# Antibody Fv variants against an HK97 gp10 family phage protein

Target, a *Hymenobacter* HK97 gp10 family phage protein: MDRLEELSRGFARLHRVLKAQVEETVRENTAFLEDANTEQLSQGKDSAGQDITPEYADLTIALKQVKGQPTDRVTLRDSGDFYTSIVTKLGGNQFELVATDPKAPELLEKYGDEVLGLSEQALDEFRQDYVKDDLRQAARKTLGL

Starting Fv, with heavy chain (HC) and light chain (LC) each numbered sequentially: VH: QVQLVQSGGGVVQPGRSLKLSCLASGYTFTKHNINWVKQRPGRGLEWIGRIDPRTGNTHYNQDFKDRFTISRDKSKNTLYLQMNSLRPEDTAVYYCARLGAVSSNDWGQGTLVTVSS VL: DIQMTQSPSTLSASVGDRVTITCKASENIDNWLSWYQQKPGKAPKLLIYGADILDTGVPSRFSGSGSGTDFTLTISSLQPDDFATYYCGQYDKTPRTFGQGTKVEVK

Structure prediction before any mutation:
Amino acid sequence: MDRLEELSRGFARLHRVLKAQVEETVRENTAFLEDANTEQLSQGKDSAGQDITPEYADLTIALKQVKGQPTDRVTLRDSGDFYTSIVTKLGGNQFELVATDPKAPELLEKYGDEVLGLSEQALDEFRQDYVKDDLRQAARKTLGL
Amino acid sequence: QVQLVQSGGGVVQPGRSLKLSCLASGYTFTKHNINWVKQRPGRGLEWIGRIDPRTGNTHYNQDFKDRFTISRDKSKNTLYLQMNSLRPEDTAVYYCARLGAVSSNDWGQGTLVTVSS
Amino acid sequence: DIQMTQSPSTLSASVGDRVTITCKASENIDNWLSWYQQKPGKAPKLLIYGADILDTGVPSRFSGSGSGTDFTLTISSLQPDDFATYYCGQYDKTPRTFGQGTKVEVK
């Protein structure tokens, strides 16, 4: 057994392994990513951390009061169909949150594309809670540490 | 030192039910999906489905969806495969597995289920 | 569902032989393909993922190639420990699907 030879081969392949691990971590944890987006929306925030505008019309406020939903911020939640339509799409070296609700194009035109996606705070949480440990384990396995 | 320790197999008559268990240790239970895989004697592998242990959300191969249910108990770090209305063709070894390609590919030891009169 | 077809189903070989197993996907799966080794009474063991990346600890005599729909597992010089059944599996789309297996046995 040649441990130095094993380490050398491990370093030579490490870039490819870590890239594969990030893709796998995203693929395995789409529920976290999608929940983070809907959590932002429930707080009336877009992915830039800004309040979602324009404000609700008076009729919309009345309907939300009947449903017991927030009226002091725009959440894009009516029946919850928009929220449940948010899915993660993987492309190349990145992921994208998209909405499959038929009204999504209309909502994005009105409220902006940034209602879909994660804030820097949510991205940092994903990196710290999922990606860091997975990358560390992948690196240790690849290097035999 | 990830371990998936399986139990609950045995011989049962057609039409009966059986619940298989998979006890997970050595990793954070809620961070990794668990899959169930069927292997009939002398045959290949069939994916039954998977569960996200954080949420309980499941995805199934349609061939199994009507009779098999995947669940988990977070307090026991245990996953389950409930098999109903068993048929002779369900005779197989059943595996629970983490099917991550890179750092989280780990299989249980397998549980034999035999369905015969 | 994506069908995975392995060839051959059975292969007789001697120690030292170069062994080639092929796997064909019914649609493009890019490089989201794994190869597994299974010995009797044991769970499958991952050998290769991403079509050509060796899992840690797998001997360098194993290699994978291909992309899209056509994939190959090669054992450059068969060793006694390599007599086993080999499966390809795709992980691009749900449901995950596997080839029917290739048994490599003593000639």

All structures and changes in binding are predictions, not measurements.

## HC G100R + HC S104N + LC D52W

Of the starting design and this triple variant, the former is by far the better predicted binder. In CDR-H3, HC Gly100 grazes target Glu24 and HC Ser104 has no stable partner, while LC Asp52 in CDR-L2 forms a salt bridge with target Arg16. Tryptophan cannot supply that charge, but the variant has no reliable modelled placement, and no single mutation can be blamed.

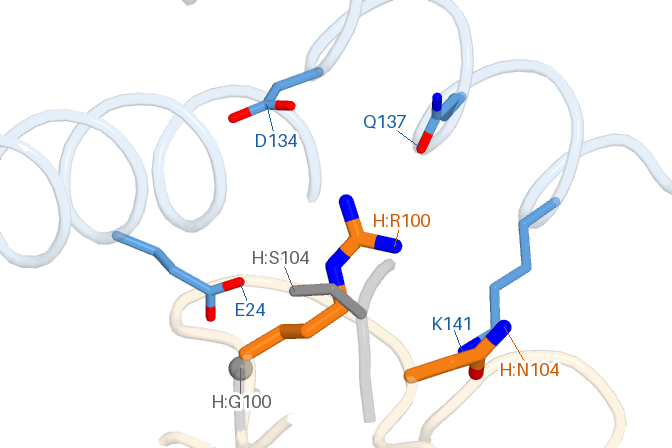
HC G100R + HC S104N overlaid on the earlier pose near target Glu24, Asp134, Gln137 and Lys141, with old side chains gray, new ones orange and target residues blue. Only one of the repeated predictions is pictured each time, with dashes for its possible hydrogen bonds; some don't hold up in repeat predictions, and the text doesn't count them.

## HC A101G + HC V102P

Here HC A101G + HC V102P keeps predicted binding about steady. HC Gly101, like alanine, meets the target only lightly. HC Pro102 retains valine's Gln21 contact and backbone hydrogen bond to Lys141 on the target, but trades Ala20 and Ala138 for Val17. New contacts nearby bring no net benefit, and the starting design remains the current lead.

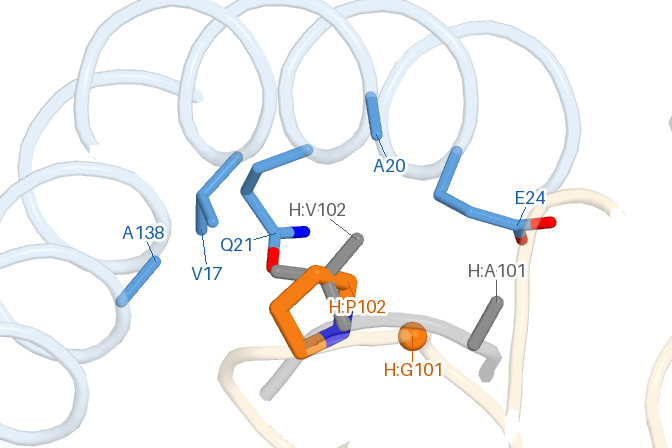
HC A101G + HC V102P beside target Val17, Ala20, Gln21, Glu24 and Ala138.

## HC S104T + LC T56D

Introduced into the current lead, HC S104T + LC T56D produces a predicted loss in binding. HC Ser104 lacks a steady contact, whereas LC Thr56 hydrogen-bonds to target Arg13 and rests against Lys141. Aspartate might seem suited to these basic neighbours, but the variant's position is too uncertain to explain the loss.

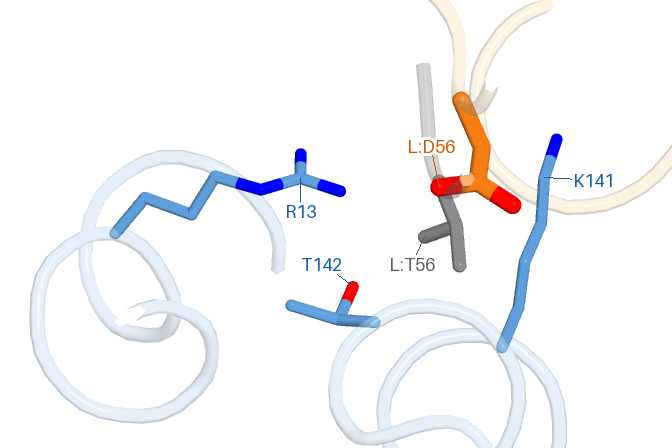
LC T56D near target Arg13, Lys141 and Thr142.

## HC H32Y + HC L99F + HC S103L

HC H32Y + HC L99F + HC S103L appears to improve predicted binding, and the variant becomes the current lead. In CDR-H1, HC Tyr32 hydrogen-bonds to target Asp134, which histidine only brushed, and neighbouring HC Lys31 gains a salt bridge to it. HC Phe99 just reaches target Glu24 and Glu28, where leucine had no steady contact.

HC Leu103 gives up serine's hydrogen bond to target Gln21 but lies across Gln21, Asp134, Gln137 and Ala138. Covering more of this helical surface plausibly helps, although the three contributions are not separated.

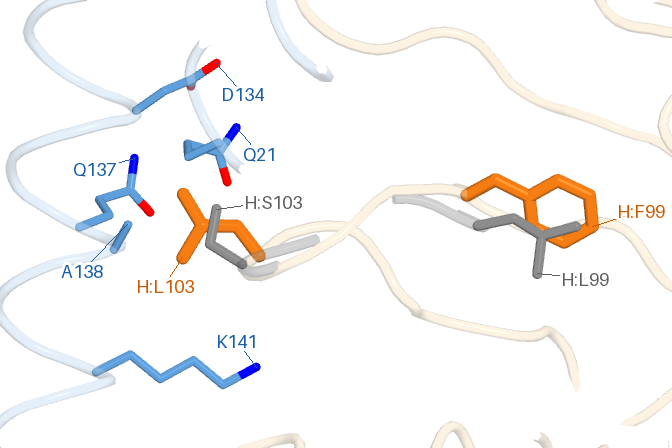
HC L99F + HC S103L with target Gln21, Asp134, Gln137, Ala138 and Lys141.

## HC G100H

With HC G100H, the binder is predicted to grip the target worse. Glycine only skims target Glu24, and the histidine variant cannot be placed reliably. The ring may be hard to accommodate in this sequence background, though no contacts establish that.

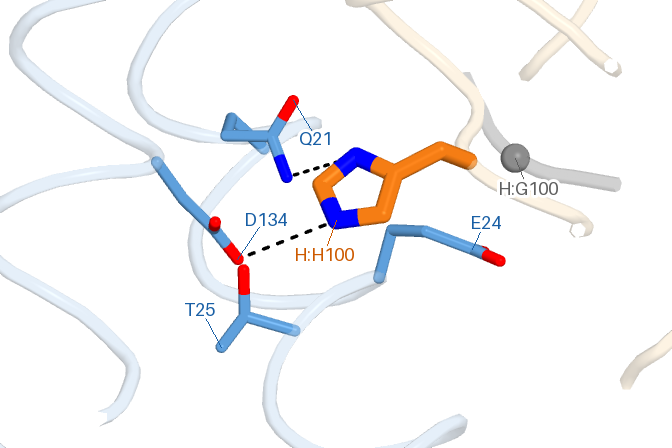
HC G100H near target Gln21, Glu24, Thr25 and Asp134.

## HC L103P

Bearing HC L103P, the binder is expected to bind far less strongly, with no dependable bound structure. Proline is shorter than leucine and constrains the backbone, so it probably cannot reproduce the coverage of target Gln21, Asp134, Gln137 and Ala138.

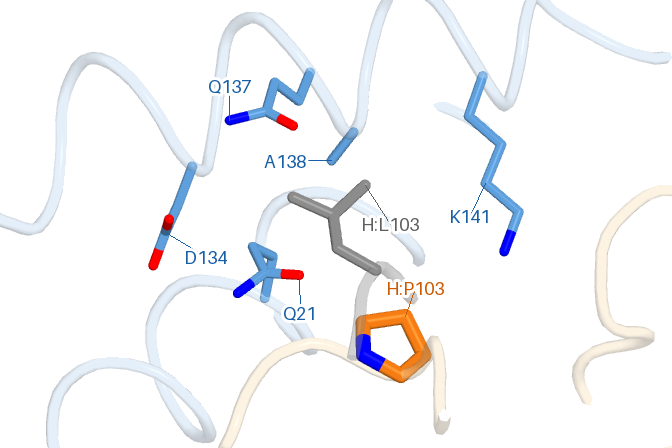
HC L103P overlaid on the earlier pose beside target Gln21, Asp134, Gln137 and Ala138.

## HC V102K + HC L103S

Between the current lead and the HC V102K + HC L103S variant, the prediction strongly favors the lead. HC Val102 sits against target Val17, Gln21 and Ala138, close to Lys141. Lysine would bring a positive charge to this partly nonpolar site, and serine would cover less surface than HC Leu103. Either could matter, but the variant's orientation is unresolved.

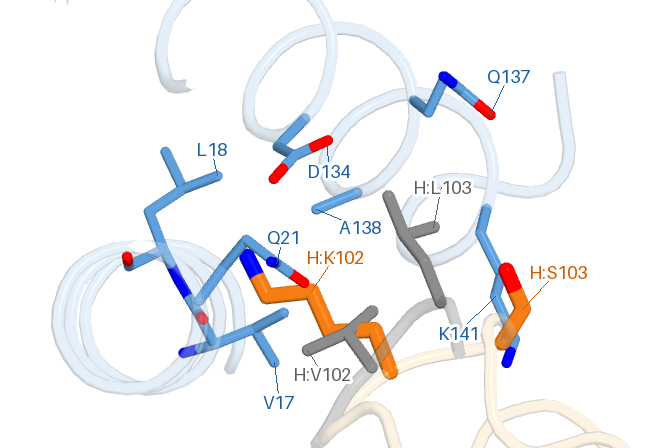
HC V102K + HC L103S overlaid on the earlier pose near target Val17, Gln21, Gln137 and Lys141.

## LC I53E

Here LC I53E sharply lowers predicted binding and leaves no credible docked arrangement. LC Ile53 leans against target Arg16, which already pairs with LC Asp52. A nonpolar surface against the arginine seems more useful than a second acid.

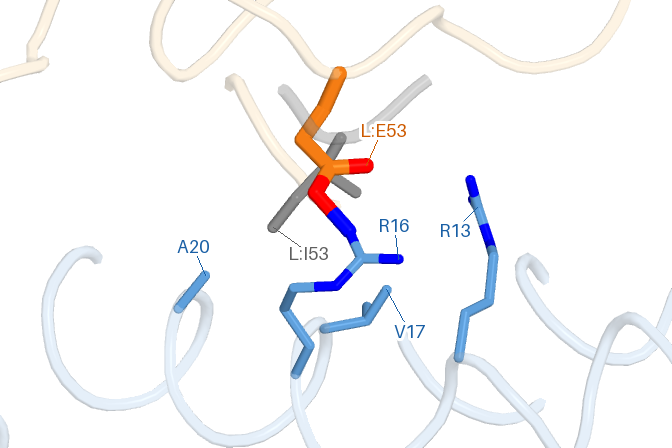
LC I53E beside target Arg13, Arg16, Val17 and Ala20.

## HC K31R + LC Y91P

Added to the current lead, HC K31R + LC Y91P produces a predicted gain in binding and is carried forward. HC Arg31 keeps lysine's salt bridge to target Asp133 and hydrogen-bonds to the Asp129 backbone, but loses the Asp134 bridge and Tyr130 contact. In CDR-L3, LC Pro91 only grazes target Arg27, to which tyrosine made a backbone hydrogen bond. These contacts do not explain the gain.

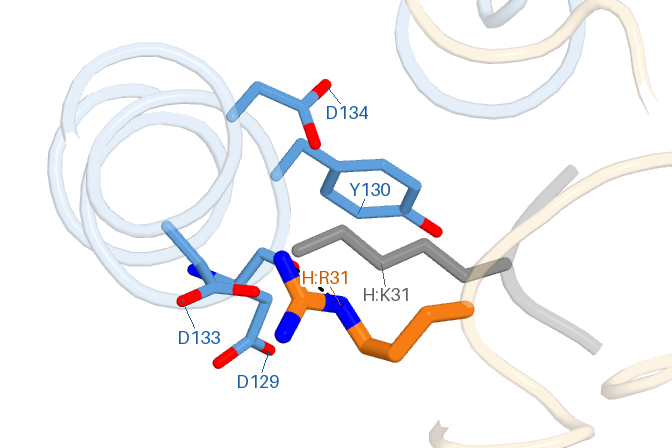
HC K31R with target Asp129, Tyr130, Asp133 and Asp134.

## HC V102P + LC T94Y

HC V102P + LC T94Y appears to strengthen predicted binding, making this variant the current lead. HC Val102 now contacts only target Ala20 and Gln21, and proline adds Val17 and a backbone hydrogen bond to Lys141. Neither residue at LC 94 engages the target steadily, though LC Asp92 settles against target Arg27.

Proline's compact ring may suit the site. However, it gave no predicted gain alongside HC A101G, so it cannot take sole credit.

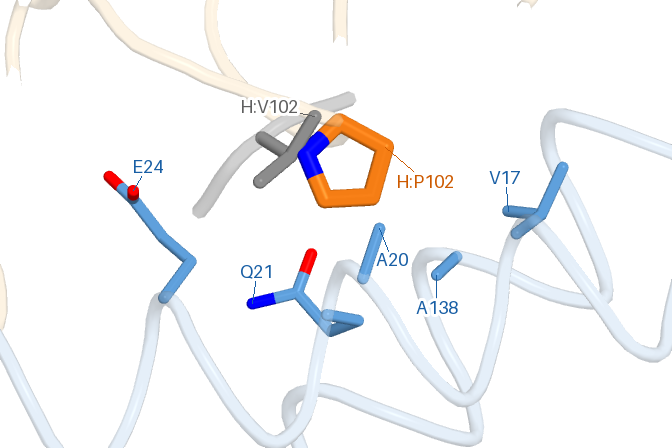
HC V102P beside target Val17, Ala20, Gln21, Glu24 and Ala138.

## HC A101D + LC R96Y

With HC A101D + LC R96Y, the modelled grip on the target is far worse, and the binder's placement is uncertain. HC Ala101 lies at the edge of target Glu24, and LC Arg96 forms a salt bridge with Glu28. Adding an acid while removing a base probably works against this acidic patch.

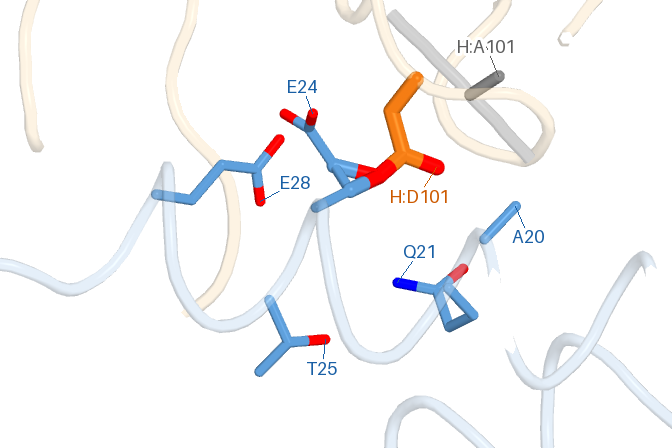
HC A101D near target Gln21, Glu24, Thr25 and Glu28.

## HC R54F + HC P102R + LC Y49D

Bearing HC R54F + HC P102R + LC Y49D, the binder is predicted to bind much less strongly, with no trustworthy pose. HC Arg54 in CDR-H2 only brushes target Tyr130. HC Pro102 and framework LC Tyr49 both cover target Ala20, so charges at these two positions may spoil a nonpolar contact. The individual effects remain unknown.

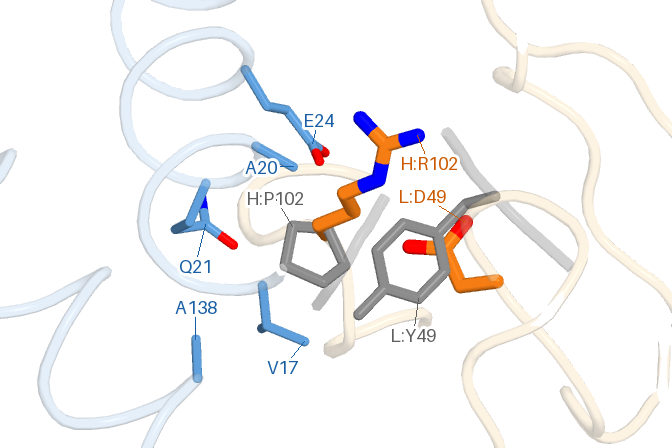
HC P102R + LC Y49D around target Val17, Ala20, Gln21 and Glu24.

## HC L103S + LC R96Y

Of the current lead and the HC L103S + LC R96Y variant, the better predicted binder is the lead. HC Ser103 replaces leucine's broad coverage with a backbone hydrogen bond to target Gln21. LC Tyr96 loses the salt bridge to target Glu28 and only skims it and Arg27.

HC Arg50 takes over the pairing with Glu28, apparently without compensating. LC Tyr49 and LC Asp92 also lose their contacts with target Ala20 and Arg27, respectively.

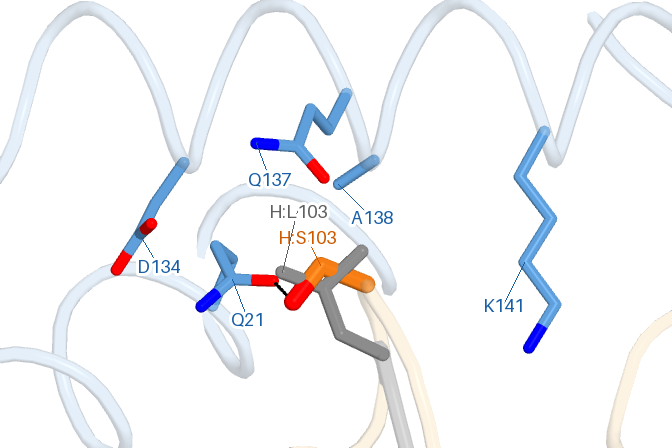
HC L103S with target Gln21, Asp134, Gln137, Ala138 and Lys141.

## HC P102L + LC I53D

Here HC P102L + LC I53D greatly lowers predicted binding, and no bound geometry is well supported. Leucine may be too large for the site HC Pro102 fills against target Val17, Ala20 and Gln21. Aspartate removes LC Ile53's nonpolar surface from target Arg16, echoing LC I53E, and might account for the loss by itself.

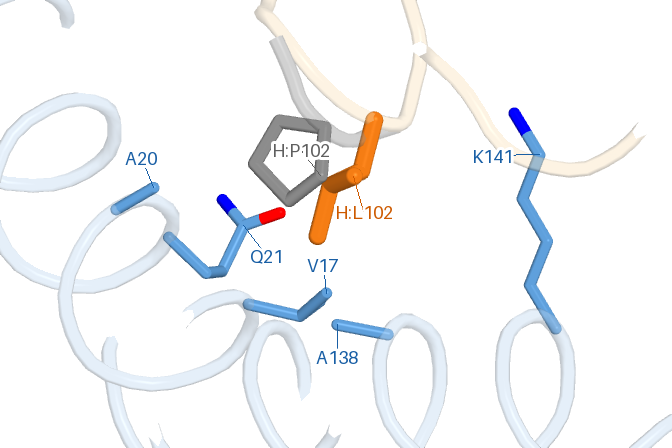
HC P102L near target Val17, Ala20, Gln21, Ala138 and Lys141.

## HC G100H

Introduced into the current lead, HC G100H produces a predicted gain in binding and is retained. Where glycine just reached target Glu24, histidine hydrogen-bonds to Gln21 and Asp134 and lies against Glu24 and Glu28, linking two stretches of the target.

The same mutation lowered predicted binding before HC K31R, HC V102P, LC Y91P and LC T94Y were present. Some of these presumably let the loop accommodate the ring, but which ones is unresolved.

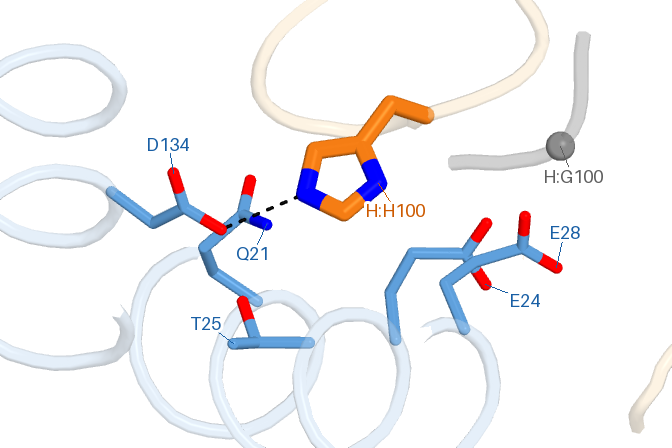
HC G100H with target Gln21, Glu24, Glu28 and Asp134, with the previous binder overlaid on the new pose.

## Final design and target preferences

The best design overall carries HC K31R + H32Y + L99F + G100H + V102P + S103L and LC Y91P + T94Y. It is predicted to bind far better than the starting design, with moderate confidence in the modelled interface.

Final sequence: VH: QVQLVQSGGGVVQPGRSLKLSCLASGYTFTRYNINWVKQRPGRGLEWIGRIDPRTGNTHYNQDFKDRFTISRDKSKNTLYLQMNSLRPEDTAVYYCARFHAPLSNDWGQGTLVTVSS VL: DIQMTQSPSTLSASVGDRVTITCKASENIDNWLSWYQQKPGKAPKLLIYGADILDTGVPSRFSGSGSGTDFTLTISSLQPDDFATYYCGQPDKYPRTFGQGTKVEVK

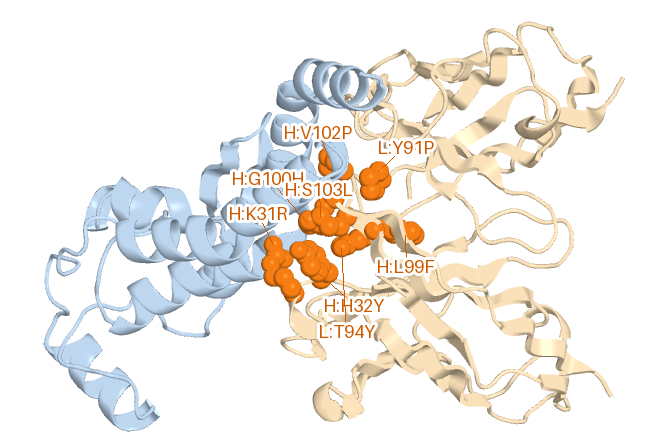
The final complex, with the target pale blue, the binder pale orange and side chains that differ from the start as orange spheres.

The predictions favor a CDR-H3 fitted closely around target Gln21. This means a compact nonpolar residue at HC 102, leucine at HC 103 and, given the other retained mutations, histidine at HC 100. The target's acidic residues suit bases and hydrogen-bond donors: HC Arg31 and HC Tyr32 at Asp134, and HC Asn33 and LC Arg96 at Glu28.

The target's basic residues pair with existing acids, Arg16 with LC Asp52 and Lys141 with LC Asp55. Nonpolar or aromatic surface completes the interface, with LC Ile53 against target Arg16, LC Tyr49 against Ala20 and LC Trp32 against Glu23 and Arg27.

The clearest changes to avoid are glutamate at LC 53 and proline at HC 103. With evidence only from combined mutations, the predictions also disfavor larger or charged residues at HC 102, serine at HC 103, loss of LC Arg96, and aspartate at HC 101 or LC 49, 53 or 56.